Mutations in a minibinder against the malonate decarboxylase gamma subunit

The starting design was a helical minibinder of 63 residues that found no well-defined position on its target, the gamma subunit of malonate decarboxylase from Actinomycetes. All structures and binding effects described here were computed, not measured.

Target sequence: MRPHGTASNRGRGHMGQDTATAAAKALRLLDSPELRHHPANGPQERRNPSTTAGAPLNIGLVDYLAEKAGEVIALTREIAPDAGPMPATRADLYEWSINATGDADQAQQAHREHLFEKQRLEHAVRLGETDEVCKQPCPGCGYWGLMWDSAARRARCTNRRCTTPEGLSTSWTLARLAAQKIERTEIWRRNAT

Starting design: GLDELYELLKDEYPDEDDDFYDELYDFLEEEYGDDEEGMYELIKERLESFYNFYKNYYRRKHR

A model of the two together, with the target as the first chain:
Amino acid sequence: MRPHGTASNRGRGHMGQDTATAAAKALRLLDSPELRHHPANGPQERRNPSTTAGAPLNIGLVDYLAEKAGEVIALTREIAPDAGPMPATRADLYEWSINATGDADQAQQAHREHLFEKQRLEHAVRLGETDEVCKQPCPGCGYWGLMWDSAARRARCTNRRCTTPEGLSTSWTLARLAAQKIERTEIWRRNAT
Amino acid sequence: GLDELYELLKDEYPDEDDDFYDELYDFLEEEYGDDEEGMYELIKERLESFYNFYKNYYRRKHR
């Protein structure tokens, strides 16, 4: 006989908390000073510890972080218009949202959870977390054989029958794989309601 | 569900130790237990390929 998992978590909070924790962890890394600032003239960042704060802002990342925070805030306020003040730290927004929407109905909570899963995957793409994105079957053939090719910056399908018309292994960018998983989970969410 | 898939994998691929299967159960629950029952069906459709994927994942994790 086998007990259910190492810690038999009860209730829906544990499932939403796991996704929110992963999204928050990834967002915290993206919001770090090292990533928000480009190194001055490339490799100089490696040799000069006093100049990290002087590097120019990564505007694309800053815009991304503001957009993703805005998505969480907007959905939270839509579900719970009287939600309290949002936290100063972006990574804390997920927990704030869960707490503010605890009385939401099932469809609203499912919408919140899908947003968190979508953002978790988007963060993983930005961080280059290949394992987090490649934990899915190949979108082309369904085979569980995606392997990351770091030189090509693509996942390749190891199913020998899954080839391009030119006879090469089918391959996928990290962003394309994340989009496929986001779309699949949205379809399943709709079918569960 | 999860328990059915776990027992299927143990029954089909019985040649590992208890720690391997305990971690497999935790992996399935942590990665695919978020009310995404469709993922369990996708795993069942390509069971052998999933098992080989997991073995490679397990080996990388435990070096």

Each mutant was compared with the parent sequence it came from, the best design at that point. Mutated residues always belong to the binder, and the residues they contact to the target.

The first mutation was Arg46 to Asn, in a loop with no assignable contacts. The mutant ranked far better and became the parent sequence. Asn46 lay against target Gly142 and hydrogen-bonded to its backbone. A short, neutral amide probably suited this exposed backbone better than a long, charged side chain.

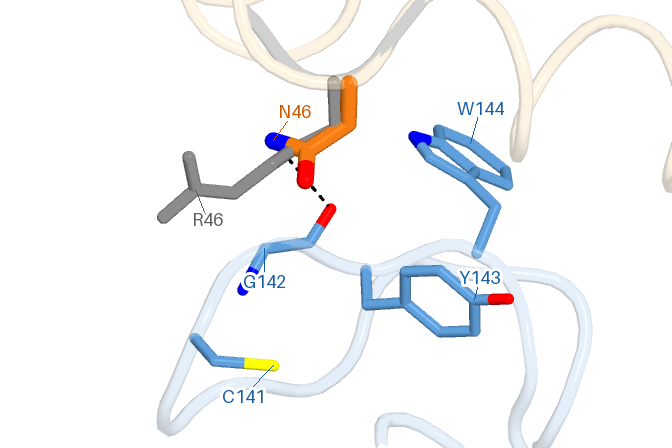
Arg46 to Asn beside target Gly142 and Trp144, with the old side chain gray, the new one orange and target residues blue. Dashes in these pictures mark polar contacts in a single prediction; the description keeps to bonds found in a majority of the models.

Glu16 to Gln and Gly38 to Ala changed residues without lasting target contacts. The ranking hardly moved, and neither was kept. Ala38 reached target Trp188, but binder Glu31 came near target Glu117, and that repulsion may have offset the added packing.

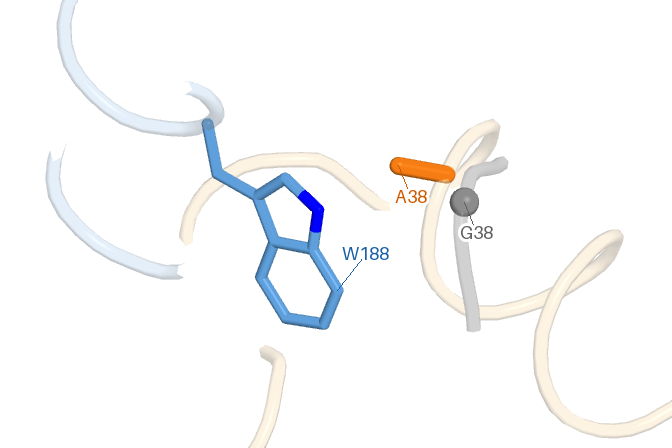
Gly38 to Ala beside target Trp188.

The next mutant combined Asp19 to Arg, Gly33 to Phe, Met39 to Asp and Ser49 to Leu. Asp19 had no regular partner, the Gly33 backbone hydrogen-bonded to target Arg12, and Met39 rested against Trp144 and Trp188. Ser49 touched target Tyr143 and hydrogen-bonded to the Trp144 backbone. The mutant scored far below the parent sequence and could not be placed reliably. A charge beside the tryptophans and the loss of the serine hydroxyl were both plausible causes.

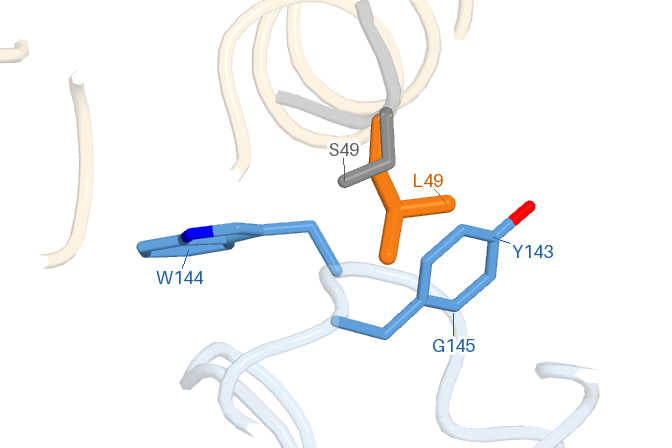
Ser49 to Leu, overlaid on the earlier pose near target Tyr143 and Trp144.

Glu7 to His, Asp22 to Asn, Glu30 to His and Ile43 to Asn came together. Glu7 was free of the target, Asp22 grazed its Arg2, Glu30 grazed Asp18, and Ile43 leaned on Trp144. The calculation strongly disfavored the set, leaving no clear binding mode. A polar amide against the tryptophan was one suspect among the four changes.

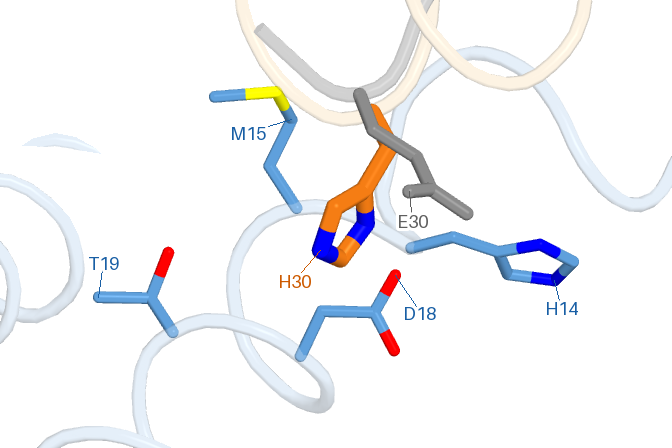
Glu30 to His, overlaid on the earlier pose near target Asp18 and Thr19.

Another mutant carried Asp3 to Ile, Glu29 to Trp, Leu42 to Tyr and Phe50 to Tyr. Asp3 had no persistent contact and Glu29 brushed target Ala7 and Arg10, while Leu42 sat on Pro137 and Phe50 on Trp144. It ranked far worse, with no settled placement. The tyrosines may have been too large or polar for those hydrophobic contacts.

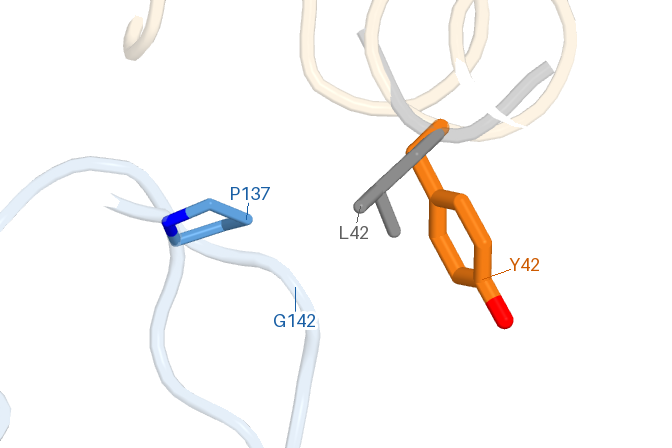
Leu42 to Tyr, overlaid on the earlier pose near target Pro137 and Gly142.

Asp22 to Leu replaced a residue that only just reached target Arg2. The mutant scored level with the parent sequence and was dropped. Leu22 found no partner, and binder Tyr32 lost contact with target Trp188. Position 22 appeared to contribute little.

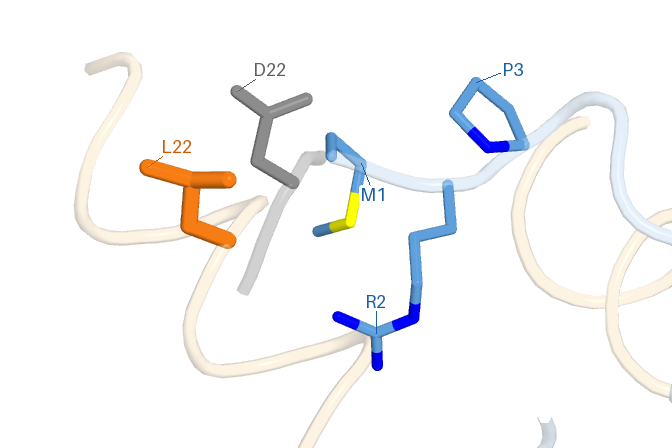
Asp22 to Leu near target Met1, Arg2 and Pro3.

Asp19 to Asn and Glu23 to Asp altered second-helix residues that made no sustained contact. The pair ranked better and was carried forward. Neither new residue engaged the target, so the contacts did not explain the gain.

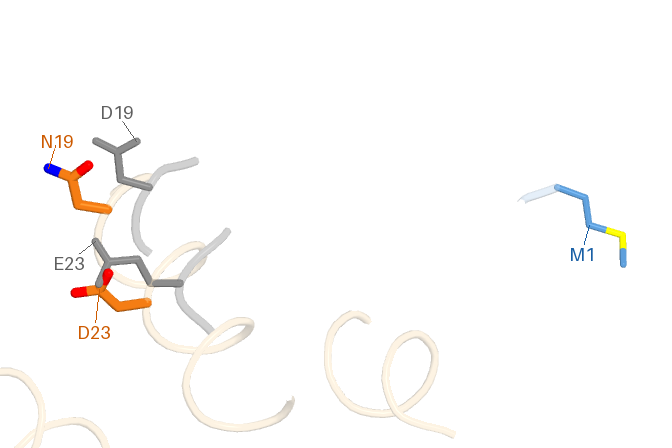
Glu23 to Asp and Asp19 to Asn, with target Met1.

Tyr32 to Phe and Gly33 to Trp changed a loop where the tyrosine lay against target Trp144 and Trp188 and the glycine skimmed Arg12. This combination was expected to hurt. Trp33 reached target Met15 and Thr185, but Phe32 held neither tryptophan. Either the missing hydroxyl or the bulky neighbor could have displaced the ring.

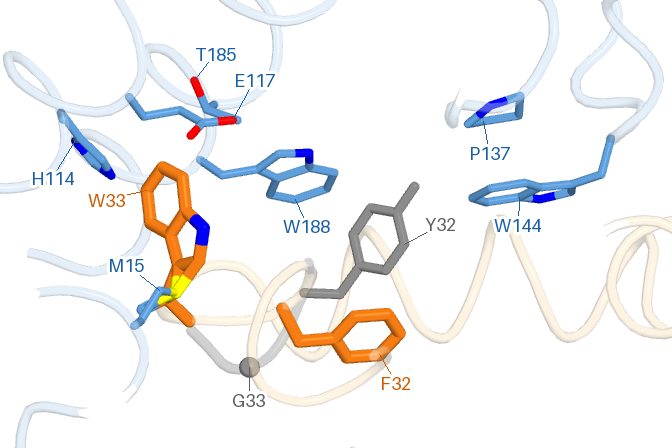
Gly33 to Trp and Tyr32 to Phe among target Met15, Trp144, Thr185 and Trp188.

Glu29 to Leu was paired with Leu42 to Phe. Glu29 lightly touched target Arg12, whereas Leu42 nestled among Pro137, Arg184 and Trp188, its backbone hydrogen-bonded to Trp144. The mutant ranked far worse, and its placement became uncertain. As with the earlier tyrosine, an aromatic ring may not have fitted the leucine's space.

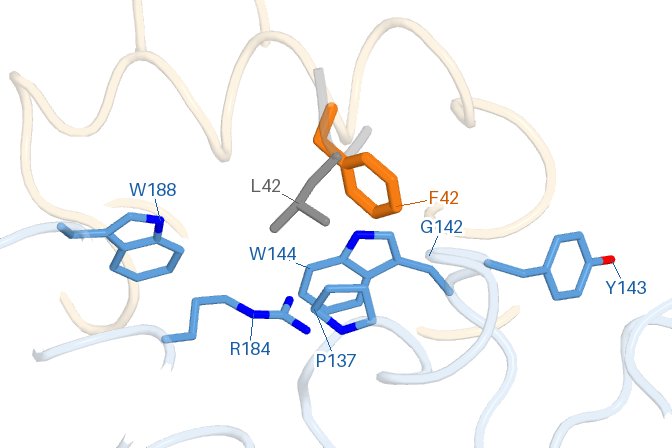
Leu42 to Phe among target Pro137, Trp144, Arg184 and Trp188.

Glu31 to Asn and Gly33 to Asp followed. Glu31 formed salt bridges with target Lys135 and Lys181, though close to Glu117, and Gly33 had only its slight contact with Arg12. The pair was strongly disfavored and gave no dependable complex. A shorter, neutral side chain could not make those salt bridges, and replacing glycine may also have strained the loop.

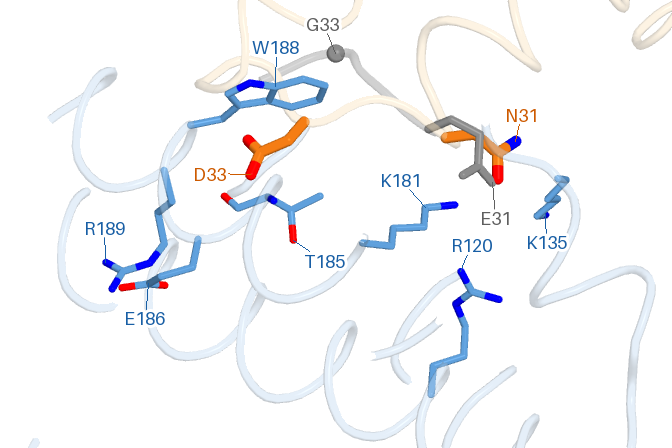
Glu31 to Asn and Gly33 to Asp, overlaid on the earlier pose near target Lys135, Lys181 and Trp188.

Asp34 to Glu and Ile43 to Met changed a loop residue that grazed target Arg12 and Ala192 and a third-helix residue resting on Trp144. The mutant scored below the parent sequence. Glu34 held no contact, Met43 still met the tryptophan, and binder Leu42 lost target Arg184. The longer methionine may have disturbed its neighbor's fit.

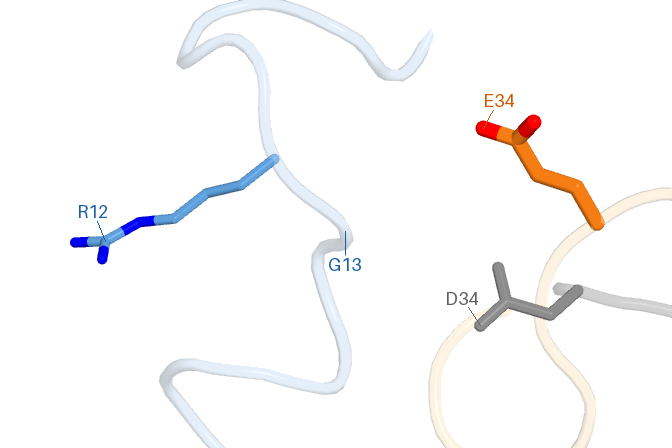
Asp34 to Glu near target Arg12 and Gly13.

Tyr32 to Trp, Gly33 to Asp, Asp34 to Trp and Leu42 to Phe were made together. Tyr32 and Leu42 both engaged target Trp144 and Trp188, while Gly33 and Asp34 only brushed Arg12. The result ranked far worse, without a credible docking position. So much added bulk probably crowded the site, though no single mutation could be blamed.

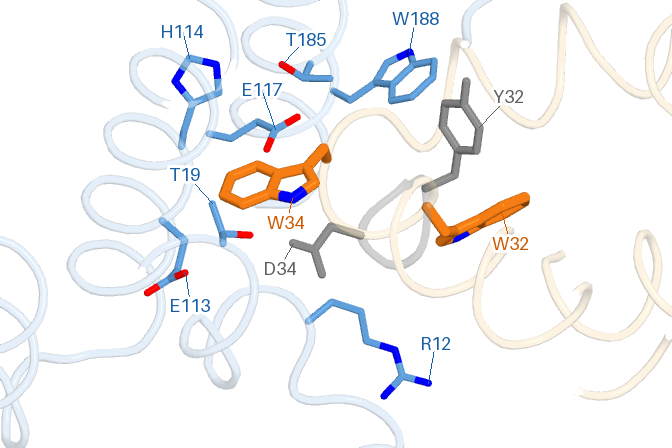
Asp34 to Trp and Tyr32 to Trp, overlaid on the earlier pose near target His114 and Trp188.

Asn19 to Asp, a reversion, accompanied Asp34 to Tyr, Gly38 to Ala and Met39 to Leu. Asn19 had no partner, Asp34 skimmed target Arg12 and Ala192, and Gly38 and Met39 just reached Trp188. The calculation favored this mutant, which became the parent sequence. Tyr34 lay against target Glu113, His114, Thr185 and Trp188, hydrogen-bonding to the backbones of Glu113 and His114. Ala38 settled on Trp188, Leu39 touched it lightly, and Asp19 stayed free. Binder Glu31 gained a salt bridge to target Arg120 and Tyr32 reached Lys181, although Leu42 lost Arg184. Tyr34, offering both a ring and a hydroxyl, may have mattered, but its effect was not isolated.

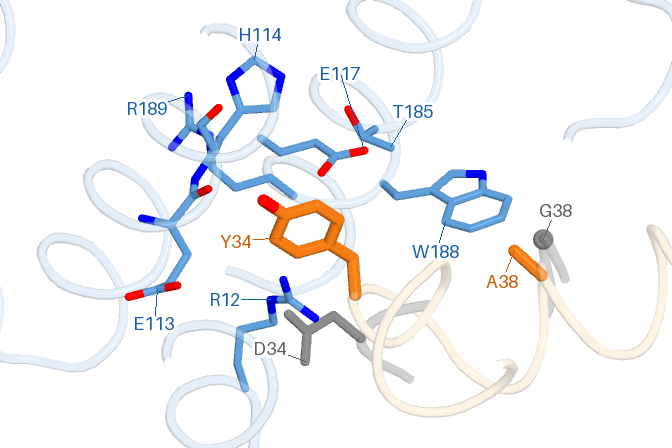
Asp34 to Tyr and Gly38 to Ala with target Glu113, His114, Thr185 and Trp188.

Glu36 to Asp changed a residue without a regular contact, and Asn46 to Ile replaced the amide bonded to target Gly142. Together they scored far below the parent sequence, and the binder lost its defined position. The likely reason was that an isoleucine side chain cannot hydrogen-bond to that backbone.

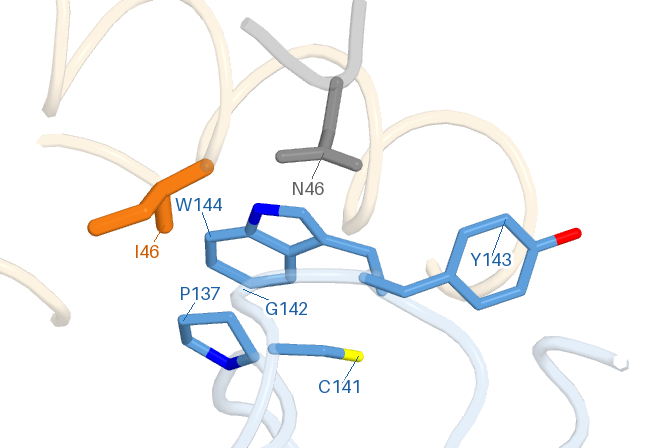
Asn46 to Ile, overlaid on the earlier pose near target Gly142 and Tyr143.

Tyr6 to Phe and Ile43 to Val trimmed residues lying against target His4 and Trp144, respectively. The pair was expected to help and was kept. Phe6 had no lasting contact and Val43 only grazed the tryptophan. Elsewhere, binder Phe27 met target Lys135, Tyr34 hydrogen-bonded to Glu117 and Leu42 regained Arg184, while Glu31 lost its packing with Lys135 and binder Arg60 its salt bridge to Asp131. The smaller side chains may have let the interface settle differently.

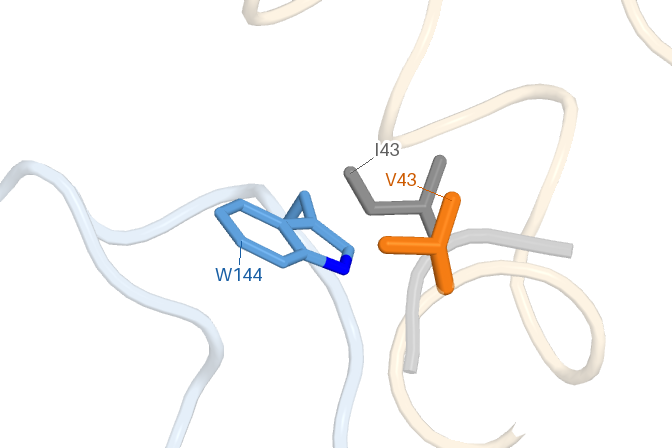
Ile43 to Val beside target Trp144.

Val43 to Thr put a hydroxyl in place of a methyl group at the edge of target Trp144. This single mutation ranked far worse. The binder shifted, Thr43 held no contact, and binder Phe27 and Glu30 parted from target Lys135 and Asp18. Since valine and threonine are similar in shape, polarity was the probable cause.

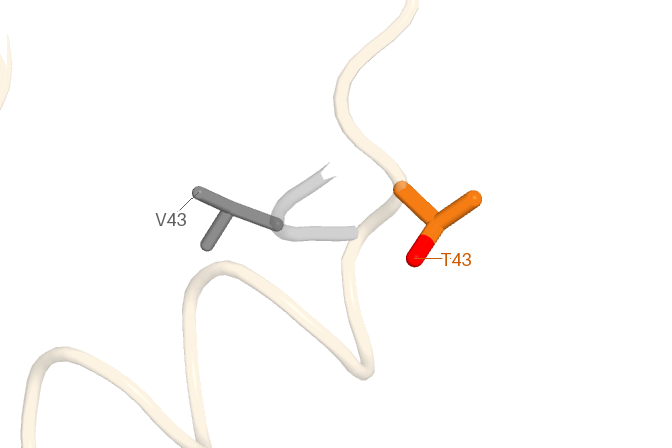
Val43 to Thr, with the old binder overlaid on the new pose and no target residue near enough to draw.

Phe50 to Pro and Phe53 to Met replaced fourth-helix rings that rested on target Trp144, with Phe53 also against Lys135. The calculation strongly disfavored the mutant and could not place it with confidence. Aromatic packing was presumably lost, and proline may have broken the helix.

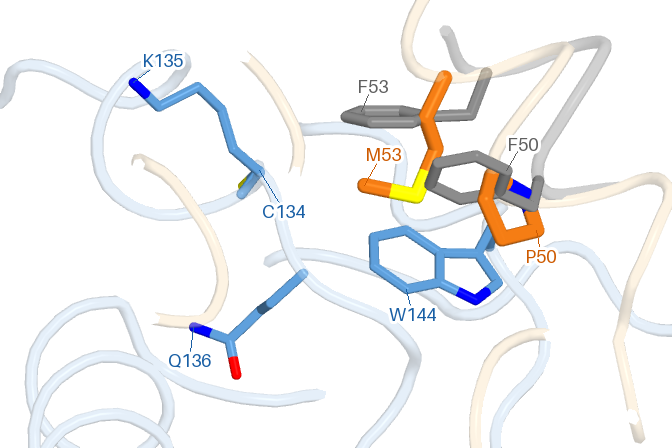
Phe53 to Met and Phe50 to Pro, overlaid on the earlier pose near target Lys135 and Trp144.

Glu29 to Val and Ala38 to Ile altered a faint contact with target Met15 and a closer one with Trp188. The mutant scored far below the parent sequence, with no stable arrangement emerging. Isoleucine may have been too large beside the tryptophan, and both beta-branched residues are less suited to helices than those they replaced.

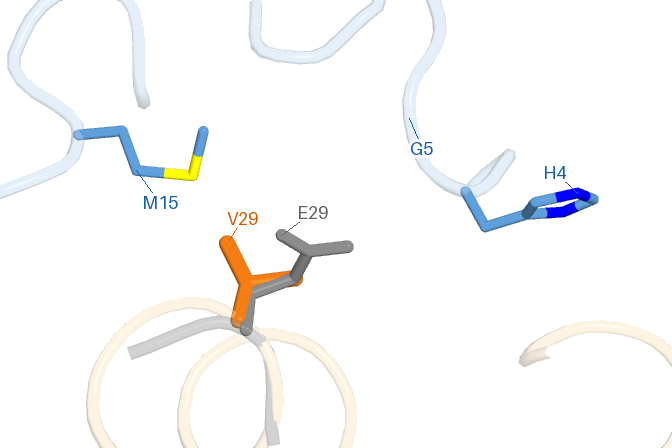
Glu29 to Val, overlaid on the earlier pose near target His4 and Met15.

The best design carried Tyr6 to Phe, Glu23 to Asp, Asp34 to Tyr, Gly38 to Ala, Met39 to Leu, Ile43 to Val and Arg46 to Asn. It ranked far better than the start, and its interface was predicted with confidence.

Final design: GLDELFELLKDEYPDEDDDFYDDLYDFLEEEYGYDEEALYELVKENLESFYNFYKNYYRRKHR

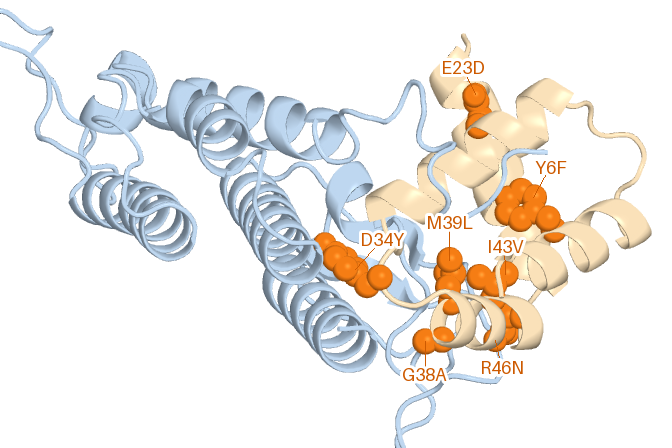
The final complex, with the target pale blue, the binder pale orange and side chains that differ from the start as orange spheres.

The predictions favored a binder that covered target Trp144 and Trp188 with closely fitted side chains: Tyr32, Tyr34, a small Ala38, Leu39, an aliphatic Leu42, and the rings of Phe50 and Phe53. Around these they favored Asn46 and Ser49 hydrogen-bonding to the backbone of the target's Gly142 to Trp144 loop, and an acidic Glu31 facing target Arg120, Lys135 and Lys181. The clearest evidence, from single mutations, supported a short amide at binder position 46 and a nonpolar residue at 43. Less directly, the combined mutants argued against aromatic rings at 42, bulk at 38, charge at 39 and proline at 50, and against replacing Glu29, Glu31, Tyr32 or Gly33.